# Tuning a minibinder against a bacteriocin immunity protein

Our target was a bacteriocin immunity protein from Pseudomonadota.

Target sequence: MTRDELVALVARICNGEDTEDHALLRQAQDATPNGEISDLIYWSKRPMTPEEIVDEALKRGEEWRRIQL

Starting binder sequence: SLEKIKILLKMRKAMKNMEKSAQRISNELKKEHGEELSKEEIMEMLMEAVLSGRIDEVSRELSKGSKVIKDLIMNFTVDFKKFHFLMNQLEALN

Predicted starting complex, target first:
Amino acid sequence: MTRDELVALVARICNGEDTEDHALLRQAQDATPNGEISDLIYWSKRPMTPEEIVDEALKRGEEWRRIQL
Amino acid sequence: SLEKIKILLKMRKAMKNMEKSAQRISNELKKEHGEELSKEEIMEMLMEAVLSGRIDEVSRELSKGSKVIKDLIMNFTVDFKKFHFLMNQLEALN
């Protein structure tokens, strides 16, 4: 999944297009391992754009992988 | 206002989804483990776990290794976080 596709996916989630079982969110989580993307969407302390959410989720995933020994 | 009404409707939907997930968790726990926890008890337990930052620990303990229950707890958690997010938006309009 490209970054632009992921941004579009997150935008759909923010627009309320997800299923009751959160199928779109699960796809976004699979694309951003350890990115905490559900918290960035729903538990964030400030409003974030879909682009900011994706970039932060990717950054957190990379930071997590760097910490692993 | 129309904006407030739209937020309230989304909050109601999130709450209904939480109740549905909690009822399914209750049913699965009874079916798989004979555990008698009501929908209301599960909702209270999970909401407190999210607010206290203990949802991962509580999810492991409550699911007892069941992927079905773990997925239902995840659904509940997302809907509760969404409900809370919407409540904050509503407050900001006042």

Every structure here was computed, and every verdict came from a prediction of the interface, with no affinity measured.

## 1. K20I + D79E

Our first mutant, K20I + D79E, scored far below the starting design. On binder helix 1, K20 had formed a salt bridge with target E20, which isoleucine cannot do. On helix 4, D79 had hydrogen-bonded to target H22, and glutamate may have been too long for that spot. The mutant could not be placed reliably, so both explanations remained guesses.

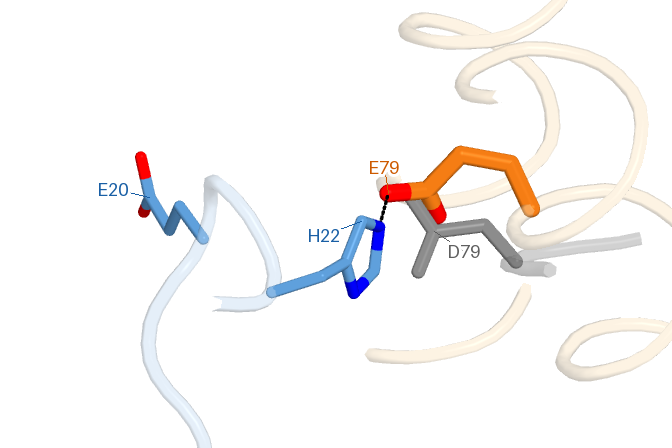
The D79E swap, with the old side chain in gray, the new one in orange, and target E20 and H22 in blue. Throughout, dashed lines are the polar contacts of just the one model drawn; the text follows the consensus of the predictions, so the two can differ.

## 2. V78H

With V78H, predicted affinity decreased. The valine, on helix 4, had nestled against target H22, L25 and Y42. Histidine lost Y42, although binder F85 picked that residue up. A compact, nonpolar side chain probably suited this patch better than a polar ring.

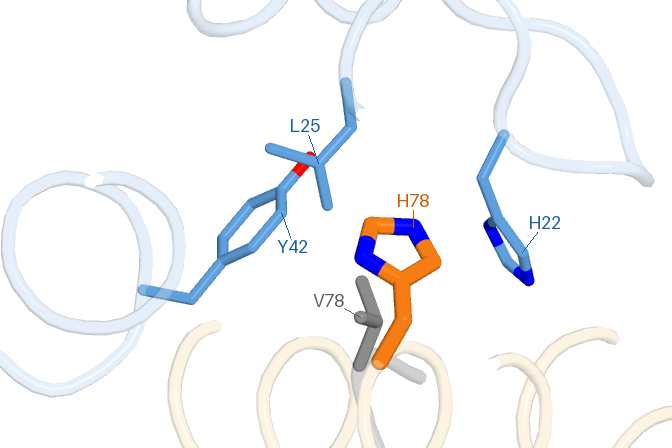
V78H beside target H22, L25 and Y42.

## 3. M74K + K81R

Next came M74K + K81R, both on helix 4, which scored far below the start. Binder M74 had leaned on target R26, while K81 had paired with target D39 and lain against Y42 and W43. No trustworthy complex emerged. Lysine beside R26 may have brought repulsion, or arginine's broader tip may have fitted poorly.

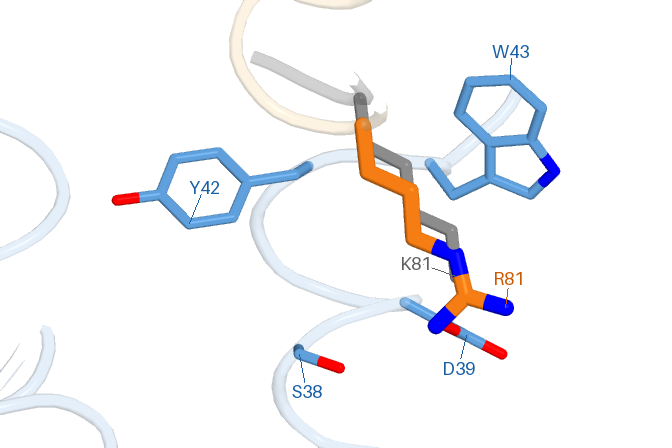
K81R with target S38, D39, Y42 and W43.

## 4. D71S + M74F

Predicted affinity increased with D71S + M74F, and this mutant became the current lead. Serine gave up the aspartate's salt bridge to target R26, but kept the backbone hydrogen bond and made another hydrogen bond to that arginine. A helical turn away, phenylalanine spread across target L25, R26 and Q29, where methionine had reached only R26. Binder F85 also gained contact with target Y42. Broader packing plausibly helped, though we could not divide the credit between the swaps.

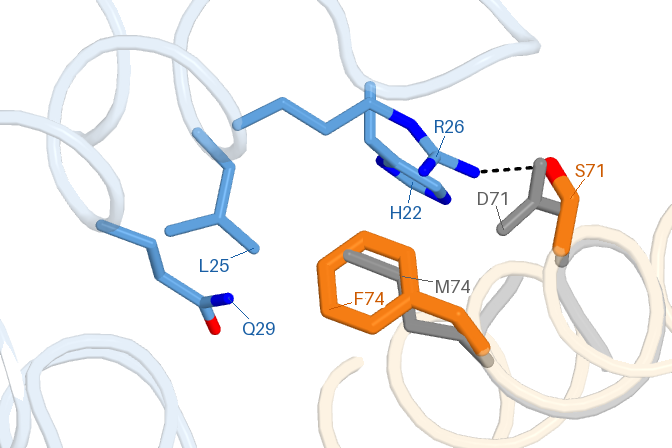
D71S + M74F near target H22, L25, R26 and Q29.

## 5. S71D + D79S

The S71D + D79S mutant scored far below the current lead. Aspartate at 71 restored the salt bridge with target R26, and serine at 79 still hydrogen-bonded to target H22. The contacts did not explain so large a drop, but notice that regaining a salt bridge guaranteed nothing.

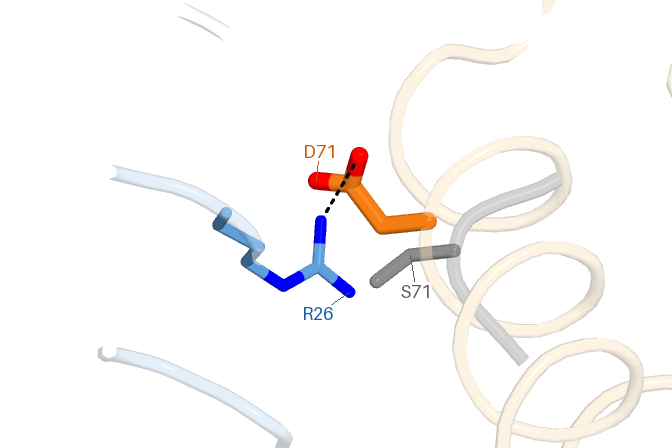
S71D next to target R26.

## 6. N75M + K82V

For N75M + K82V, predicted affinity decreased sharply. On helix 4, N75 had hydrogen-bonded to target D21 and R26 while touching H22. Methionine, lacking the amide, merely rested against D21, and binder S71 lost its backbone hydrogen bond to R26. Valine at 82 kept contact with target Y42, and binder K13 gained packing against target E20. The lost hydrogen bonds seemed the likelier cause.

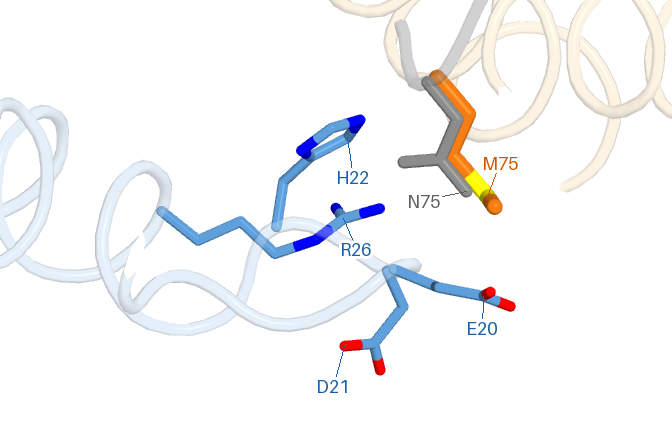
N75M among target E20, D21, H22 and R26.

## 7. R12M

R12M scored about level with the current lead and was not carried forward. Neither side chain at this helix 1 position touched the target consistently, which probably explained why removing a charge mattered so little.

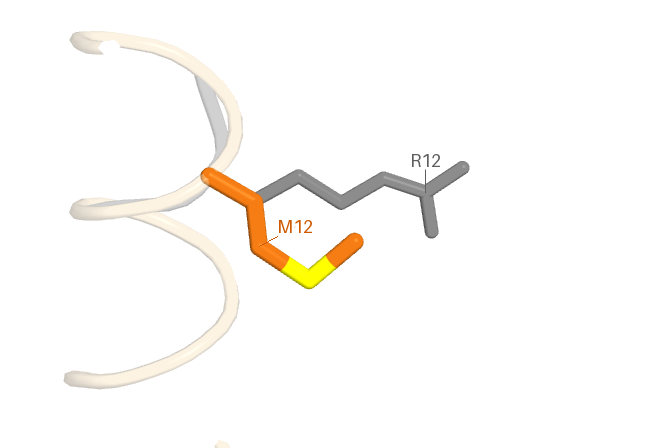
R12M, with no target residue near enough to draw.

## 8. N75H + D79N

Predicted affinity decreased steeply with N75H + D79N. The original pair had supplied hydrogen bonds to target D21, R26 and H22, whereas the mutant's position on the target was uncertain. A bulkier ring at 75, the missing charge at 79, or both may have upset that network.

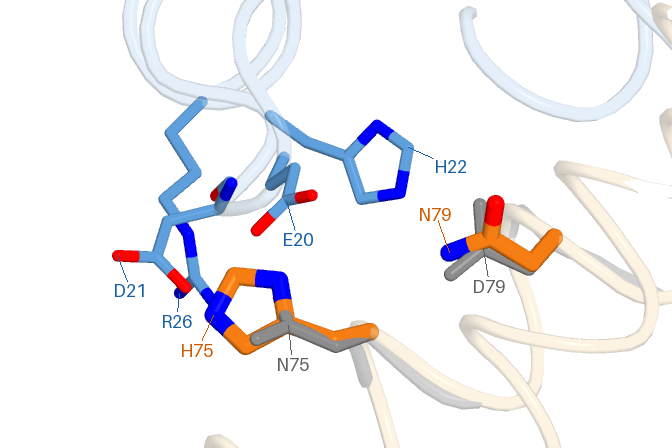
N75H + D79N laid onto the earlier design's pose, with target E20, D21, H22 and R26.

## 9. S71R

On its own, S71R scored below the current lead. Serine had hydrogen-bonded to target R26. Arginine instead formed a salt bridge with target D21 and brought its positive charge close to R26, which also lost its hydrogen bond with binder N75. Disturbing R26 apparently cost more than the new bridge returned.

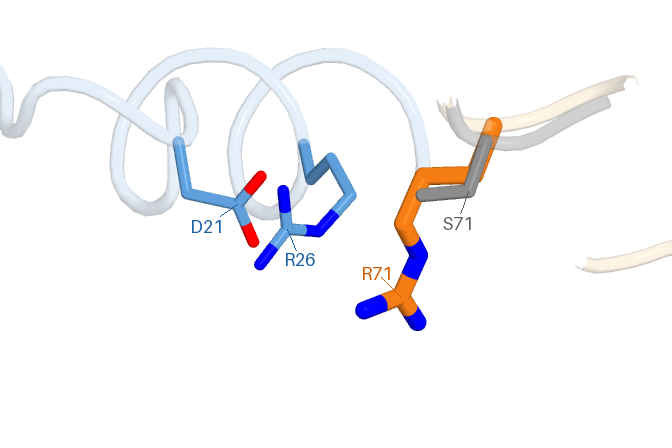
S71R with target D21 and R26.

## 10. H84I

Farther along helix 4, H84I decreased predicted affinity. Isoleucine lay against target W43, as histidine had, but L51 on binder helix 2 lost its contact with that tryptophan. The branched side chain may have altered how the two helices cradled the ring.

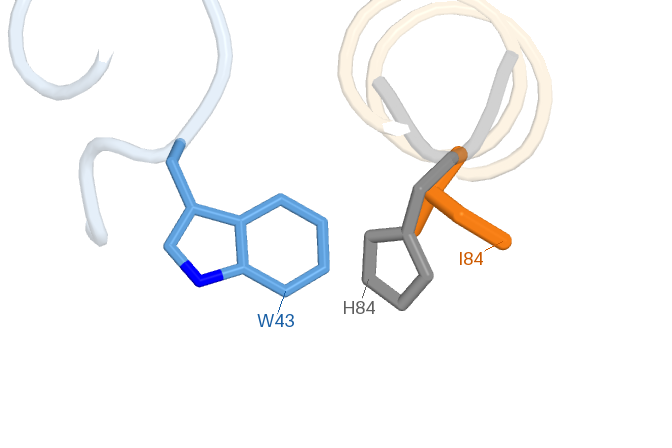
H84I beside target W43.

## 11. S71E + K81Y

S71E + K81Y scored far below the current lead. Binder S71 had hydrogen-bonded to target R26, and K81 had bridged to target D39 while touching W43. Tyrosine could not supply that positive charge, and glutamate may have been too long at 71. Without a dependable model of the complex, we could confirm neither idea.

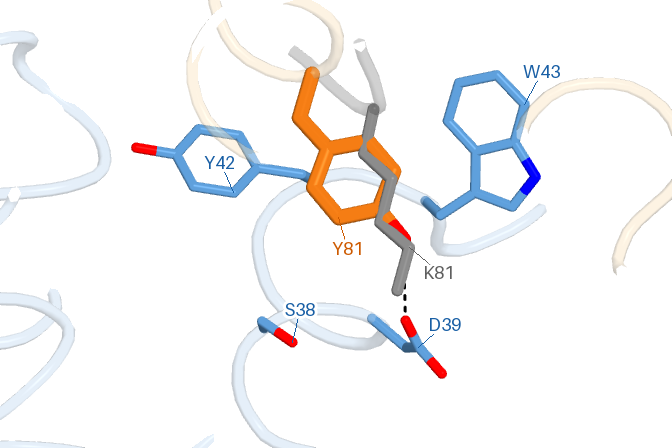
K81Y near target S38, D39, Y42 and W43.

## 12. I25L + F85H

The I25L + F85H mutant scored above the current lead and replaced it. Binder position 25, on helix 1, made no lasting target contact before or after. On helix 4, histidine sat against target Y42, as phenylalanine had. Leucine generally favors helices more than isoleucine does, and a more polar ring may have suited position 85, but the contacts did not reveal the source of the gain.

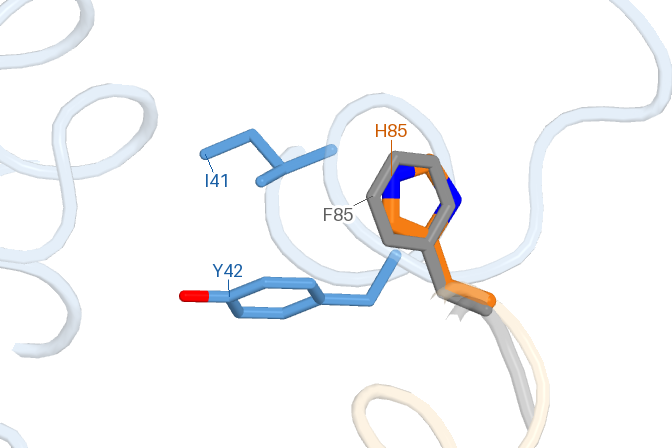
F85H alongside target I41 and Y42.

## 13. S71D + F74M

With S71D + F74M, which restored two starting residues, predicted affinity decreased. Aspartate traded serine's hydrogen bonds to target R26 for a salt bridge and packing. Methionine kept R26 but let go of target L25 and Q29, and binder N75 lost its hydrogen bond to target D21. This was the fourth mutant in reverse, and it again supported S71 and F74 as a pair.

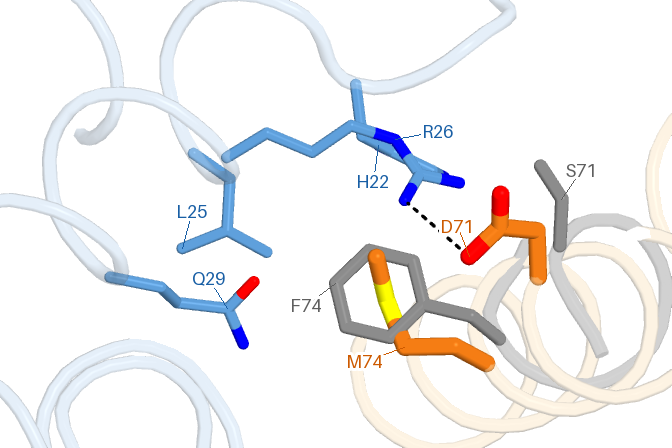
S71D + F74M with target H22, L25, R26 and Q29.

## 14. N75S + D79N

N75S + D79N scored far below the current lead, and no convincing arrangement on the target was found. Serine may have been too short to link target D21 and R26 as N75 had. Asparagine at 79 also removed the charge from the group that had hydrogen-bonded to target H22.

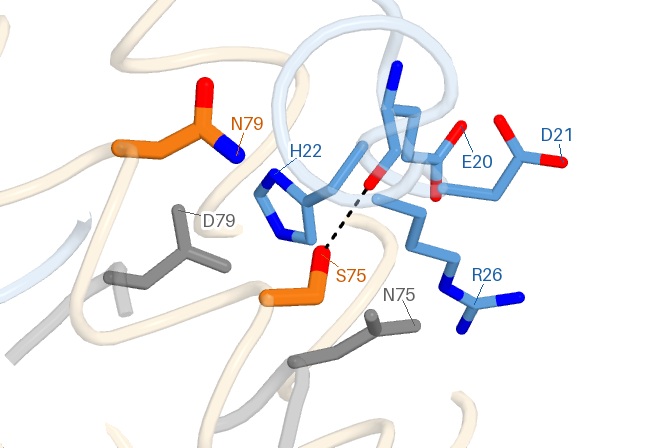
N75S + D79N near target E20, D21, H22 and R26.

## 15. N17R + F74W

Predicted affinity decreased greatly with N17R + F74W. On helix 1, arginine settled against target E20, which asparagine had only grazed. Tryptophan kept phenylalanine's partners and added target H22. Yet look at what went missing: binder K20's salt bridge to target E20, an S71 hydrogen bond to target R26, and N75's to target D21. The larger side chains may have pushed these polar partners out of alignment.

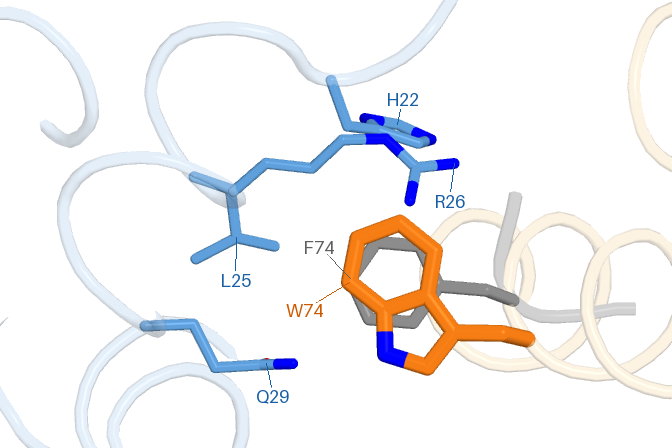
F74W beside target H22, L25, R26 and Q29.

## 16. F74Y + N75M

The F74Y + N75M mutant scored below the current lead. Tyrosine hydrogen-bonded to target Q29 but gave up phenylalanine's packing across L25, R26 and Q29. Methionine again only touched target D21, without asparagine's hydrogen bonds, and binder S71 lost a hydrogen bond to R26. The new bond seemed a poor exchange for those losses.

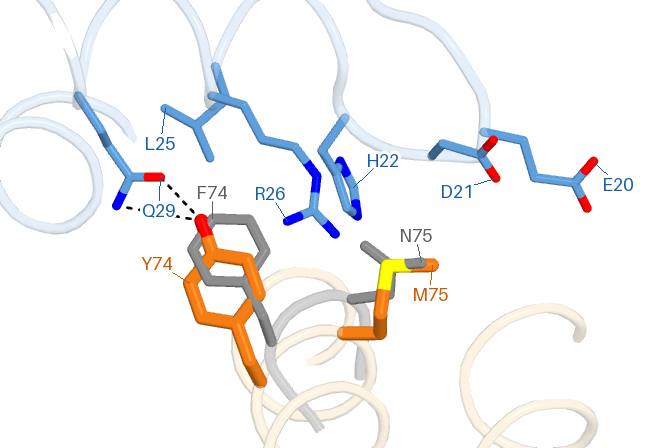
F74Y + N75M with target E20, D21, H22, L25, R26 and Q29.

## 17. K10R

K10R increased predicted affinity and was kept. Lysine at this helix 1 position had no consistent target partner, while arginine just brushed G16 in a target loop. Its longer reach may have helped, but so faint a contact offered little explanation.

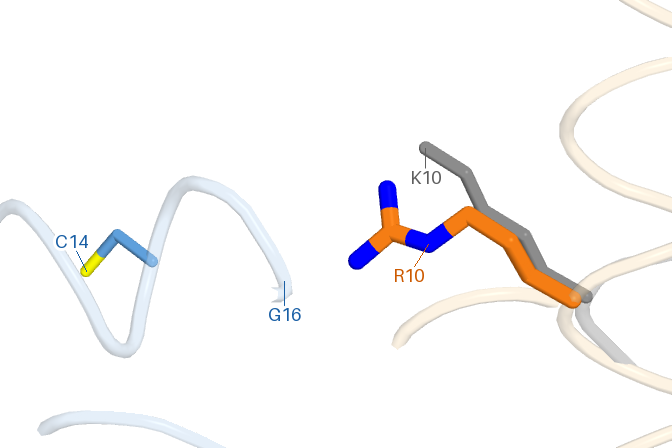
K10R near target C14 and G16.

## The resulting design

The best design overall carried K10R + I25L + D71S + M74F + F85H. It scored far above the start, and its interface was predicted with confidence.

Final binder sequence: SLEKIKILLRMRKAMKNMEKSAQRLSNELKKEHGEELSKEEIMEMLMEAVLSGRIDEVSRELSKGSKVIKSLIFNFTVDFKKFHHLMNQLEALN

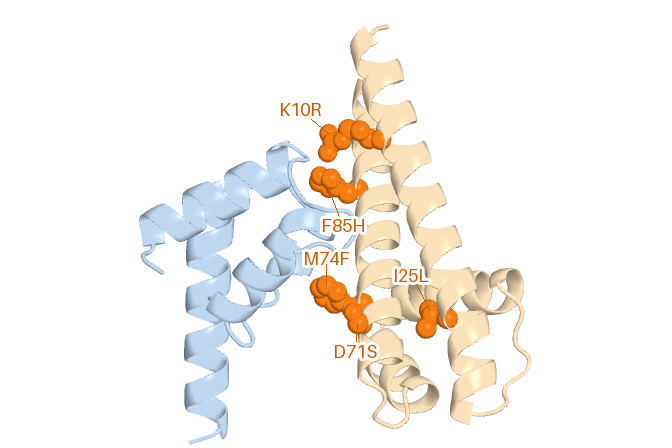
The whole final complex, with the target in pale blue, the binder in pale orange, and side chains that differ from the start as orange spheres.

## What this target wanted

So what did the predictions favor? Binder helix 4 carried most of the interface. Around target R26, the preferred combination was a small hydrogen-bonding serine at 71, a plain aromatic ring at 74, and an asparagine at 75 linking target D21 and R26. Next came compact, nonpolar V78 against target H22, L25 and Y42, with D79 hydrogen-bonding to H22 and positively charged K81 pairing with target D39. Every mutant that changed 75, 79 or 81 scored below its lead, although each carried a second swap.

The target's aromatic rings formed the other anchor. Binder V50, L51, K81 and H84 gathered around target W43, with histidine preferred over isoleucine at 84, while K82 and H85 covered target Y42. On helix 1, K20 retained its salt bridge to target E20, arginine was favored at 10, and leucine at 25 was favored together with H85.

The predictions argued against a positive charge at 71 beside target R26, a polar ring at 78, and combinations that added bulk or a new contact while breaking the hydrogen bonds around target D21 and R26.